User: The target is Antitoxin, with this sequence: MTIDWGHLKTPEELLEEKRQLVRQQRREAYGVESLPLYMEAQYEAAKTGQPADLTEWVAKVDEIVARYPMP

The starting minibinder is: LIRRIIRFLRRLARRNKEVYDSIPEDELDIYEAAGLYANYEFATSVVERLEAGDSDNIRGIVKTIMRNNERVMKDDPELYREYLEIKRELQ

The two are predicted to dock like this:
């Protein structure tokens, strides 16, 4: 009986799976946590005609990236 | 004009999503990656409001979106042409 090498994952494949998990976790957090801050700032910018104040959005993105570091 | 704006914003949203999906996040600046996703969602949200009949301050909203998407538009000639037509009509 021969081993089905297609079932074994290389260290590189395992790393890529971890990276893909991080990407998905960040994307979910962007939608739930940082997007409301972005939209609020952009609607205010549209009202005033000034560039958006993205200070709160940047802080949230920093928090999300720190929470889910890329391996 | 509204229909043209809706078409433009849909294409812009799609382009942001395409760029986001096509480049691994570890190859983009973290704010650029988060920004692409945010721009996709914001443009989509504005389309939904316009389709519901809410065009309040559409001139200001579209100008803000155009400012935020200069990078995406410079690499897409068809999208850039639509941007110029909308810009001219909004003054």
């Amino acid at each position: 009986m021969t081993i089905d090498w297609g079932h074994l994952k290389t260290p590189e494949e395992l790393l890529e799976e971890k990276r893909q998990l991080v990407r998905q976790q960040r994307r979910e957090a962007y939608g739930v946590e940082s997007l409301p801050l972005y939209m609020e700032a952009q609607y205010e910018a549209a009202k005033t005609g000034q560039p958006a104040d993205l200070t709160e959005w940047v802080a949230k993105v920093d928090e999300i990236v720190a929470r889910y570091p890329m391996p | 004009l509204i229909r043209r704006i809706i078409r433009f914003l849909r294409r812009l949203a799609r382009r942001n999503k395409e760029v986001y999906d096509s480049i691994p996040e570890d190859e983009l600046d973290i704010y650029e990656a988060a920004g692409l996703y945010a721009n996709y969602e914001f443009a989509t949200s504005v389309v939904e409001r316009l389709e519901a009949g809410d065009s309040d301050n559409i001139r200001g909203i579209v100008k803000t979106i155009m400012r935020n998407n200069e990078r995406v538009m410079k690499d897409d000639p068809e999208l850039y042409r639509e941007y110029l037509e909308i810009k001219r009509e909004l003054q």

All structures and effects on binding here are computed predictions, not measurements.

In the first step, does the binder's I23A variant bind the target less well than the starting design?

Reply: No, it is predicted to bind about as well, so the starting design stays. Binder I23 lies in a loop and has no lasting contact with the target. As alanine, it forms a backbone hydrogen bond to target R23, while binder D26 loses its salt bridge to target R19. The two changes may offset each other.

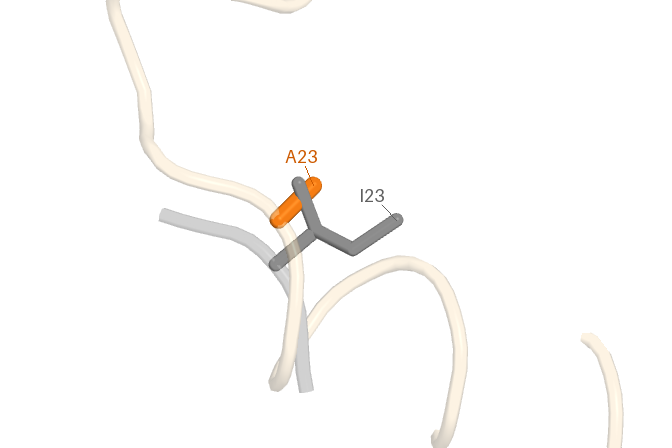
Close-up of I23A, with the old side chain gray and the new one orange; target residues, blue when shown, are too distant to appear. Dashes in these pictures mark polar contacts in a single prediction; a bond that most other predictions lack is treated as absent in the text.

User: Is complex formation favoured or disfavoured by M73L?

Reply: Neither, in the prediction, and the mutation is not kept. Both methionine and leucine at this position in binder helix 3 lack a steady partner on the target.

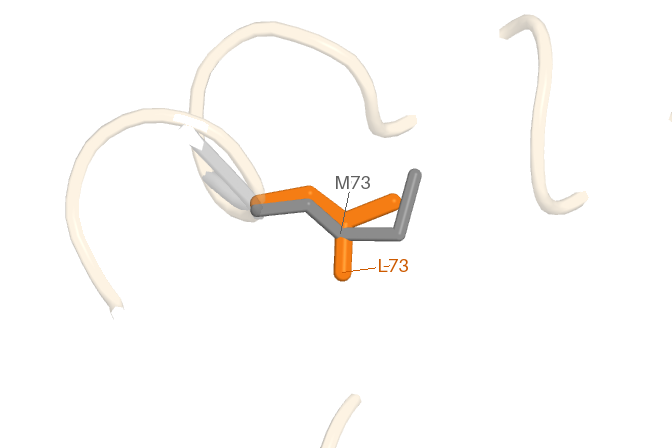
Close-up of M73L, with no target residue near enough to draw.

User: What happens to binding in the N39I variant?

Reply: It is predicted to fall sharply, so asparagine stays. Binder N39, in helix 2, hydrogen-bonds to target Y38. The isoleucine side chain cannot form that bond and only grazes the tyrosine, so the binder probably gives up a specific polar contact for almost no packing.

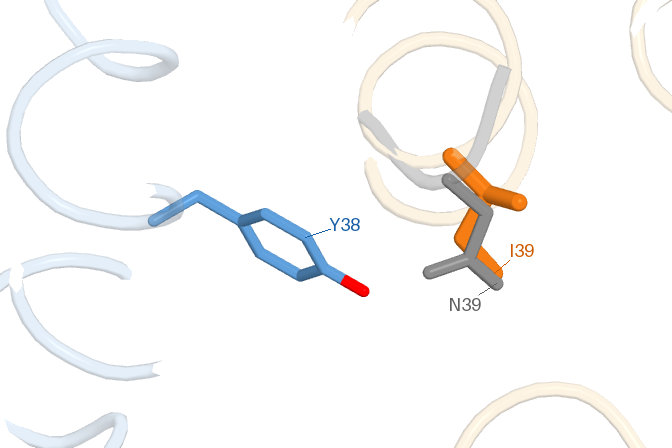
Close-up of N39I with target Y38.

User: Does the E41V variant bind less well than the best design so far?

Reply: Yes, it is predicted to bind less well and is dropped. Both side chains rest against target L35 from binder helix 2, though the shorter valine may cover it less effectively. Elsewhere, contacts form with target W57, Y43 and A46, while the salt bridge to target R19 and packing on target R27 disappear. These mixed changes leave the cause uncertain.

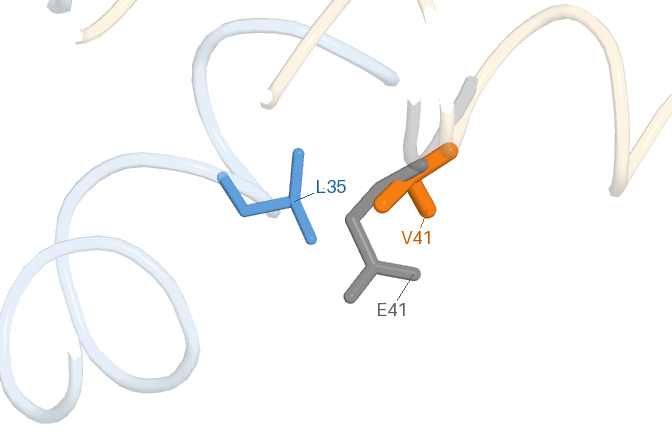
Close-up of E41V with target L35.

User: Does A38I favour or disfavour complex formation?

Reply: It is strongly disfavoured in the prediction, and A38I is discarded. Binder A38, in helix 2, sits against target Y38. With isoleucine, the binder cannot be placed reliably on the target, so there are no new contacts to interpret. A plausible reason is that the helix lies too close to the target for a branched side chain.

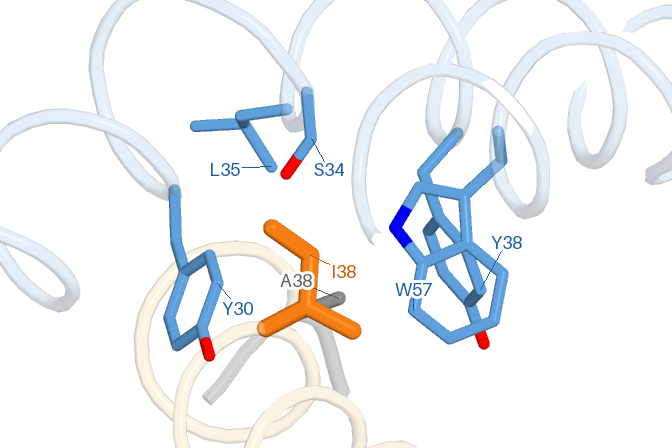
Close-up of A38I with target Y30, S34, L35, Y38 and W57.

User: What happens to binding with G60W?

Reply: Predicted binding drops steeply, and glycine stays. Binder G60, in helix 3, just brushes target A46, and the tryptophan variant has no dependable modelled arrangement with the target. Its large ring may be hard to accommodate there.

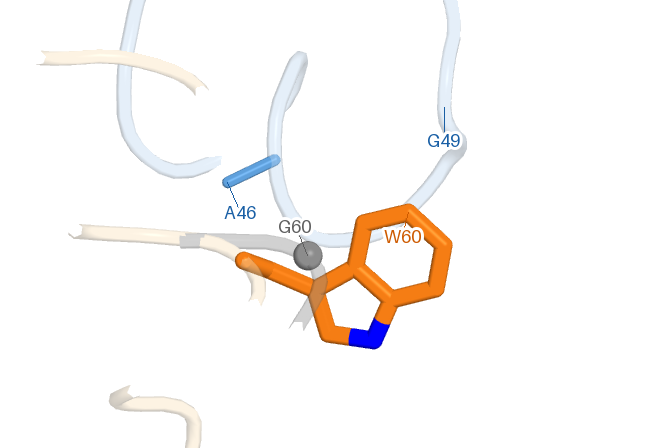
Close-up of G60W with target A46 and G49.

User: Does the A34L variant bind less well than the best design so far?

Reply: No, it is predicted to bind better, and it becomes the best design so far. Binder A34, in helix 2, meets target Y30, W57 and V61. Leucine meets the same residues and probably fills this hydrophobic patch more fully. Binder S45 also gains a hydrogen bond to target Y43, and binder V46 settles against that ring. Binder K17 no longer lies near the like charge of target R27, although contacts with target R19 and V65 are lost.

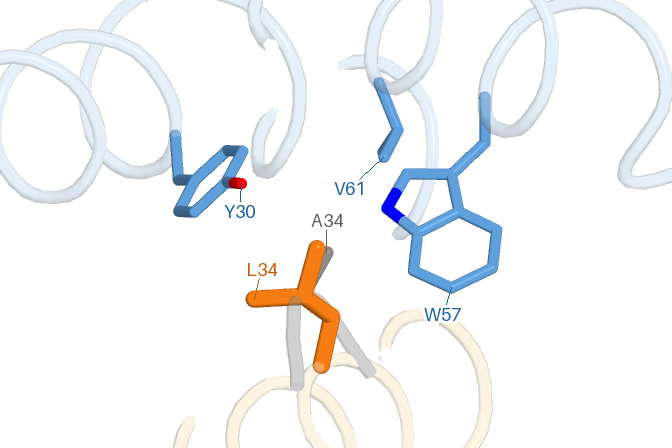
Close-up of A34L with target Y30, W57 and V61.

User: With A34L carried forward, is complex formation favoured or disfavoured by S55T?

Reply: Neither; predicted formation is about the same, and serine stays. Neither residue engages the target from this binder loop. Binder R67 gains a hydrogen bond to the backbone of target Q50, without evident benefit.

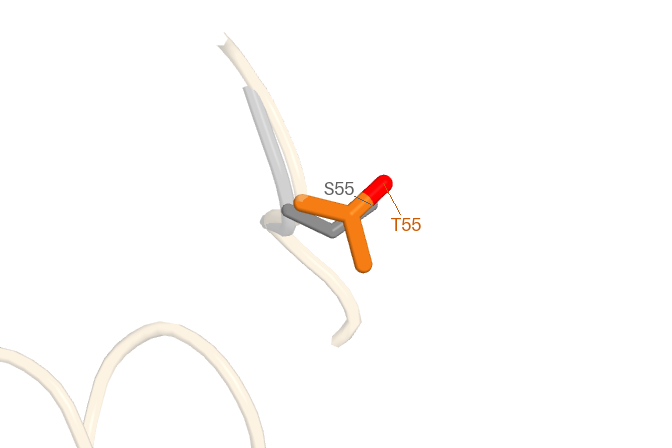
Close-up of S55T, with no target residue within drawing range.

User: What happens to binding in the R49A variant?

Reply: It is expected to go down, so arginine is retained. Binder R49, in helix 2, both lies against target Y43 and hydrogen-bonds to it. Arginine's long chain and polar tip suit a tyrosine, whereas alanine makes neither contact, which probably explains the decline. Binder E25 also stops packing against target R23.

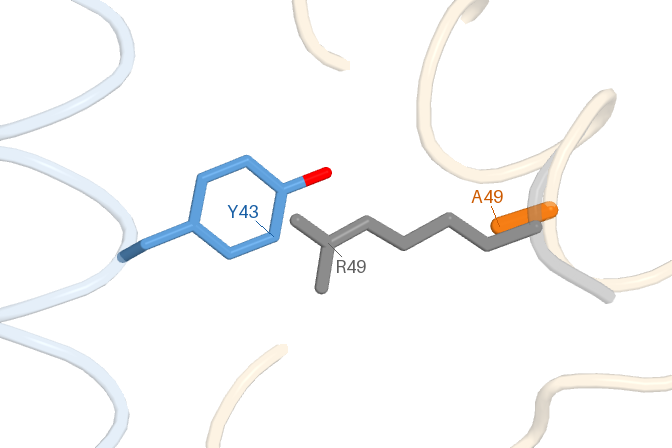
Close-up of R49A with target Y43.

User: Does the E41I variant bind less well than the best design so far?

Reply: No, modelled binding is about equal, and the mutation is not adopted. Isoleucine keeps the glutamate's contact with target L35 and also reaches target M39, a suitable nonpolar partner. Among other shifts, binder E25 and D26 gain salt bridges to target R27 and R23, respectively. Extra reach may explain why isoleucine is tolerated where valine is not, but the valine step lacks A34L, so the comparison is imperfect.

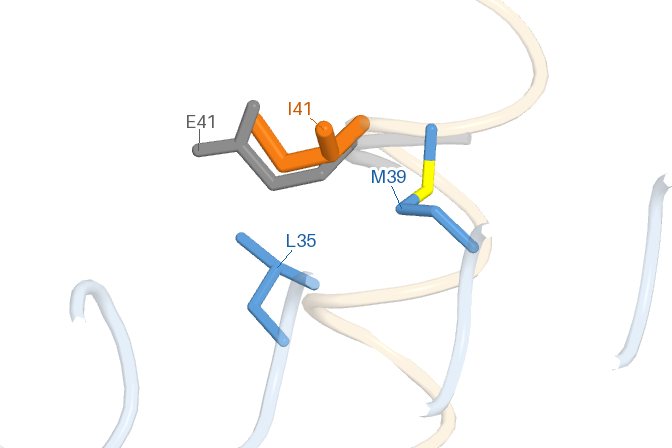
Close-up of E41I with target L35 and M39.

User: Is complex formation favoured or disfavoured by A38G?

Reply: It is predicted to be favoured, making A34L+A38G the best design so far. Where alanine presses on target Y38, glycine only skims target L35, Y38 and M39. Binder R67 gains a hydrogen bond to the backbone of target Q50, but that also appears with S55T to no advantage. Together with A38I, this step suggests that space is tight and that removing the methyl group lets helix 2 sit more comfortably, even though glycine usually destabilises helices.

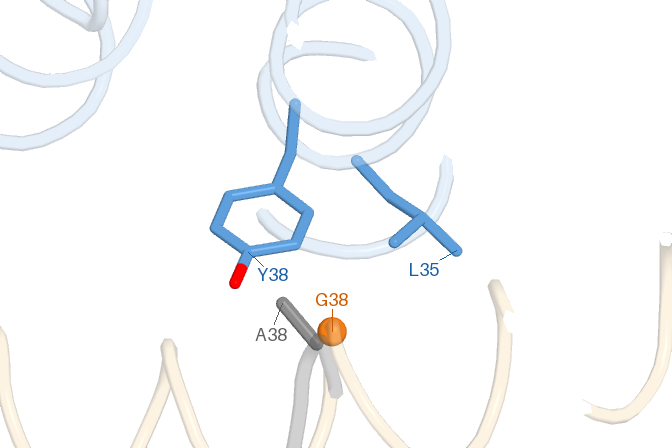
Close-up of A38G with target L35 and Y38.

User: What happens to binding when E41Y is added to A34L+A38G?

Reply: It is expected to stay put, so glutamate remains. Tyrosine extends this position's contact from target L35 to target M39 as well, and binder I30 comes against target V61. As with isoleucine, touching more of the target brings no clear gain.

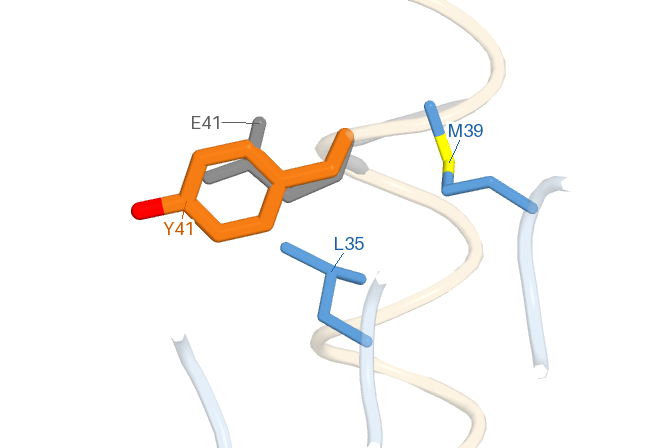
Close-up of E41Y with target L35 and M39.

User: Does the D75K variant bind less well than the best design so far?

Reply: No, it is predicted to bind about as well, and it is not carried forward. The mutation reverses a charge in binder helix 3, but neither side chain holds a contact with the target, which is probably why it matters little.

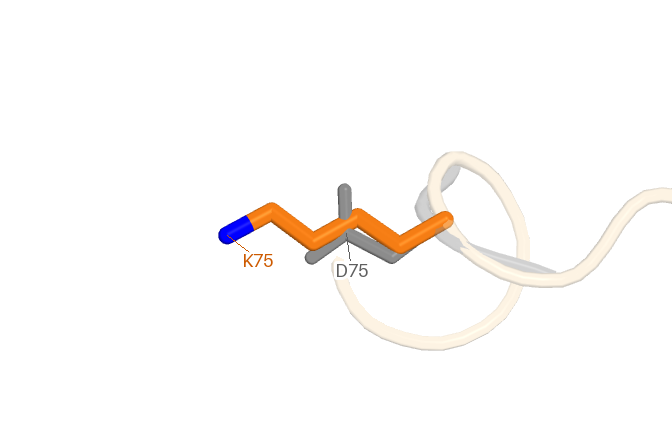
Close-up of D75K, with no target residue close enough to show.

User: Does Y37L favour or disfavour complex formation?

Reply: Neither, by the prediction, so tyrosine stays. Binder Y37, in helix 2, touches target R27 and Y30 in the starting design, but has no persistent contact in the best design so far. Leucine has none either. Binder I30 picks up target V61, with no apparent effect.

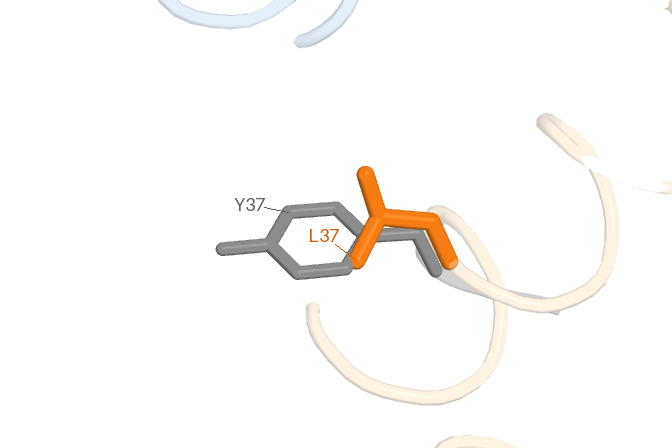
Close-up of Y37L, with no target residue near enough to appear.

User: What happens to binding if I23A is made on A34L+A38G?

Reply: Predicted binding holds steady, and the mutation is again left out. This time neither residue engages the target from the binder loop, and the backbone hydrogen bond to target R23 does not appear. Binder I30 again meets target V61. The same mutation can thus give different contacts in different backgrounds.

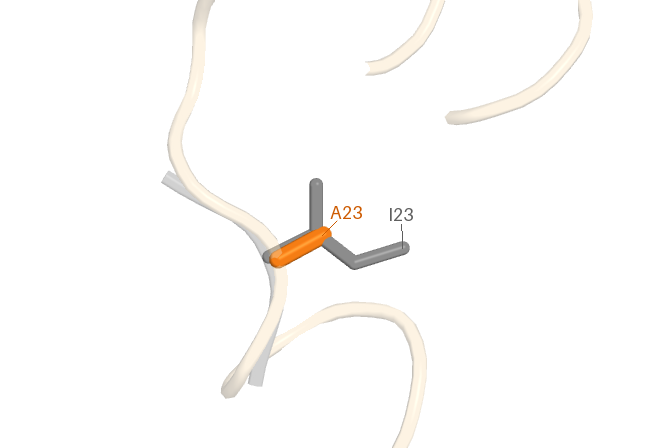
Close-up of I23A, with the target's residues too far away to draw.

User: Does G60W on this background bind less well than the best design so far?

Reply: Yes, it is predicted to bind less well, so glycine stays. Binder G60 scarcely reaches target A46, whereas tryptophan lies against target A46 and G49. However, binder R49 loses its hydrogen bond to target Y43, and binder R67 loses one to the backbone of target G49. Both G60W steps suggest that bulk here disturbs the surrounding fit.

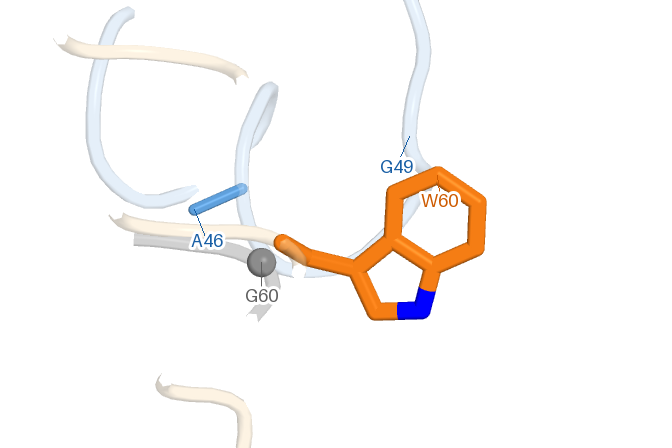
Close-up of G60W with target A46 and G49.

User: Is complex formation favoured or disfavoured by F42Q?

Reply: It is predicted to be heavily disfavoured, and phenylalanine is kept. Binder F42, in helix 2, spans target M39, Q42 and Y43, while glutamine touches only the target's Q42. Target Y43 also loses its hydrogen bonds from binder S45 and R49 and its packing with binder V46. The aromatic ring appears to anchor this cluster in a way that a flexible, polar side chain cannot.

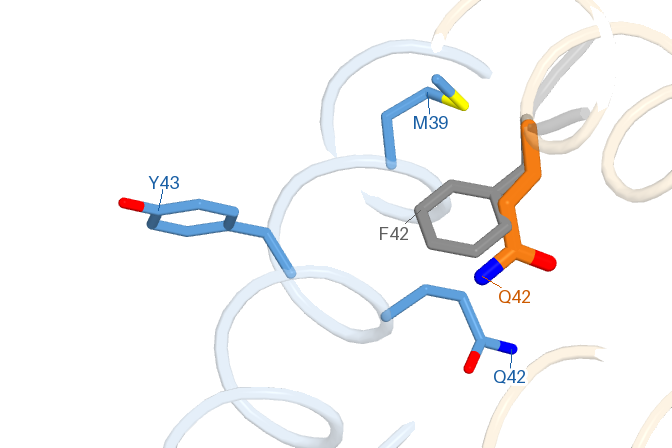
Close-up of F42Q with target M39, Q42 and Y43.

User: What happens to binding in the A33I variant?

Reply: It is expected to stay about the same, and alanine remains. Although it adjoins binder L34 in helix 2, this position makes no stable target contact with either side chain. Added hydrophobic bulk presumably has nothing on the target to fill here.

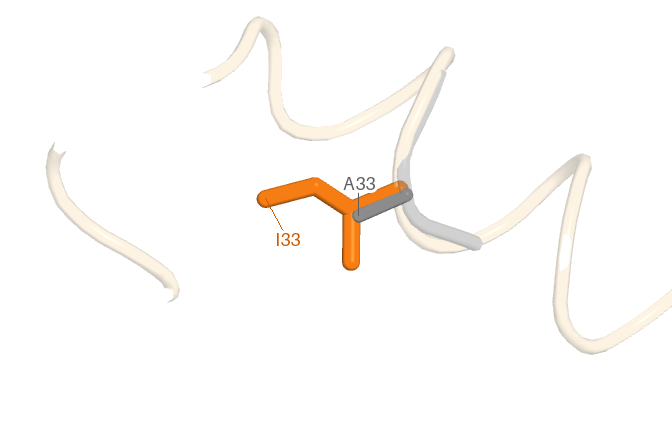
Close-up of A33I, with no target residue close enough to include.

User: Which design is best overall?

Reply: A34L+A38G, which is predicted to bind better than the starting design and has a confidently modelled interface. Its sequence is: LIRRIIRFLRRLARRNKEVYDSIPEDELDIYEALGLYGNYEFATSVVERLEAGDSDNIRGIVKTIMRNNERVMKDDPELYREYLEIKRELQ

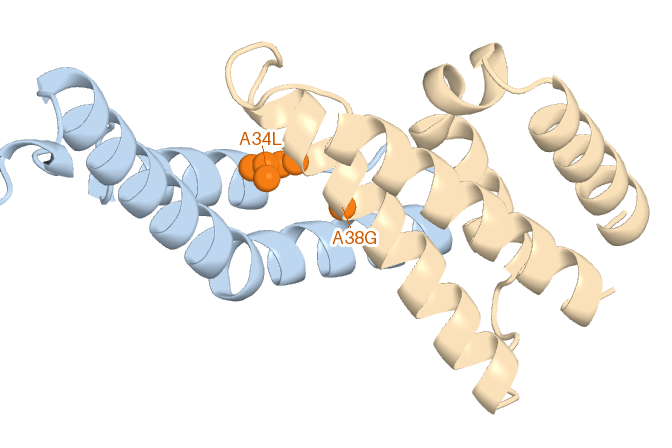
The whole final complex, with the target pale blue, the binder pale orange and the changes A34L+A38G as orange spheres.

User: What does this target want from a binder?

Reply: The predictions favour a closely fitted helix 2. That means a hydrophobic side chain such as leucine at binder position 34, against target Y30, W57 and V61, and glycine at binder position 38, where room seems scarce. They also favour the hydrogen-bonding binder N39 opposite target Y38, the aromatic binder F42 across target M39, Q42 and Y43, and the long, polar binder R49 on target Y43.

Other modelled contacts surround these, though no mutation tests them directly. Binder E25 forms salt bridges with target R23 and R27, and binder Y31 lies on target W57, V58 and V61 while hydrogen-bonding to target D62. Binder N57, T64 and R67 hydrogen-bond to the target backbone around A46, G49 and Q50.

On the binder, the predictions argue against bulk at 38 or 60, a nonpolar replacement for N39, and losing the ring of F42 or the reach of R49. Position 41 accepts glutamate, isoleucine or tyrosine, but the shorter valine is disfavoured. The mutations at 23, 33, 37, 55, 73 and 75 make little difference. The predicted gains come from matching side-chain size to the target's surface, larger at 34 and smaller at 38.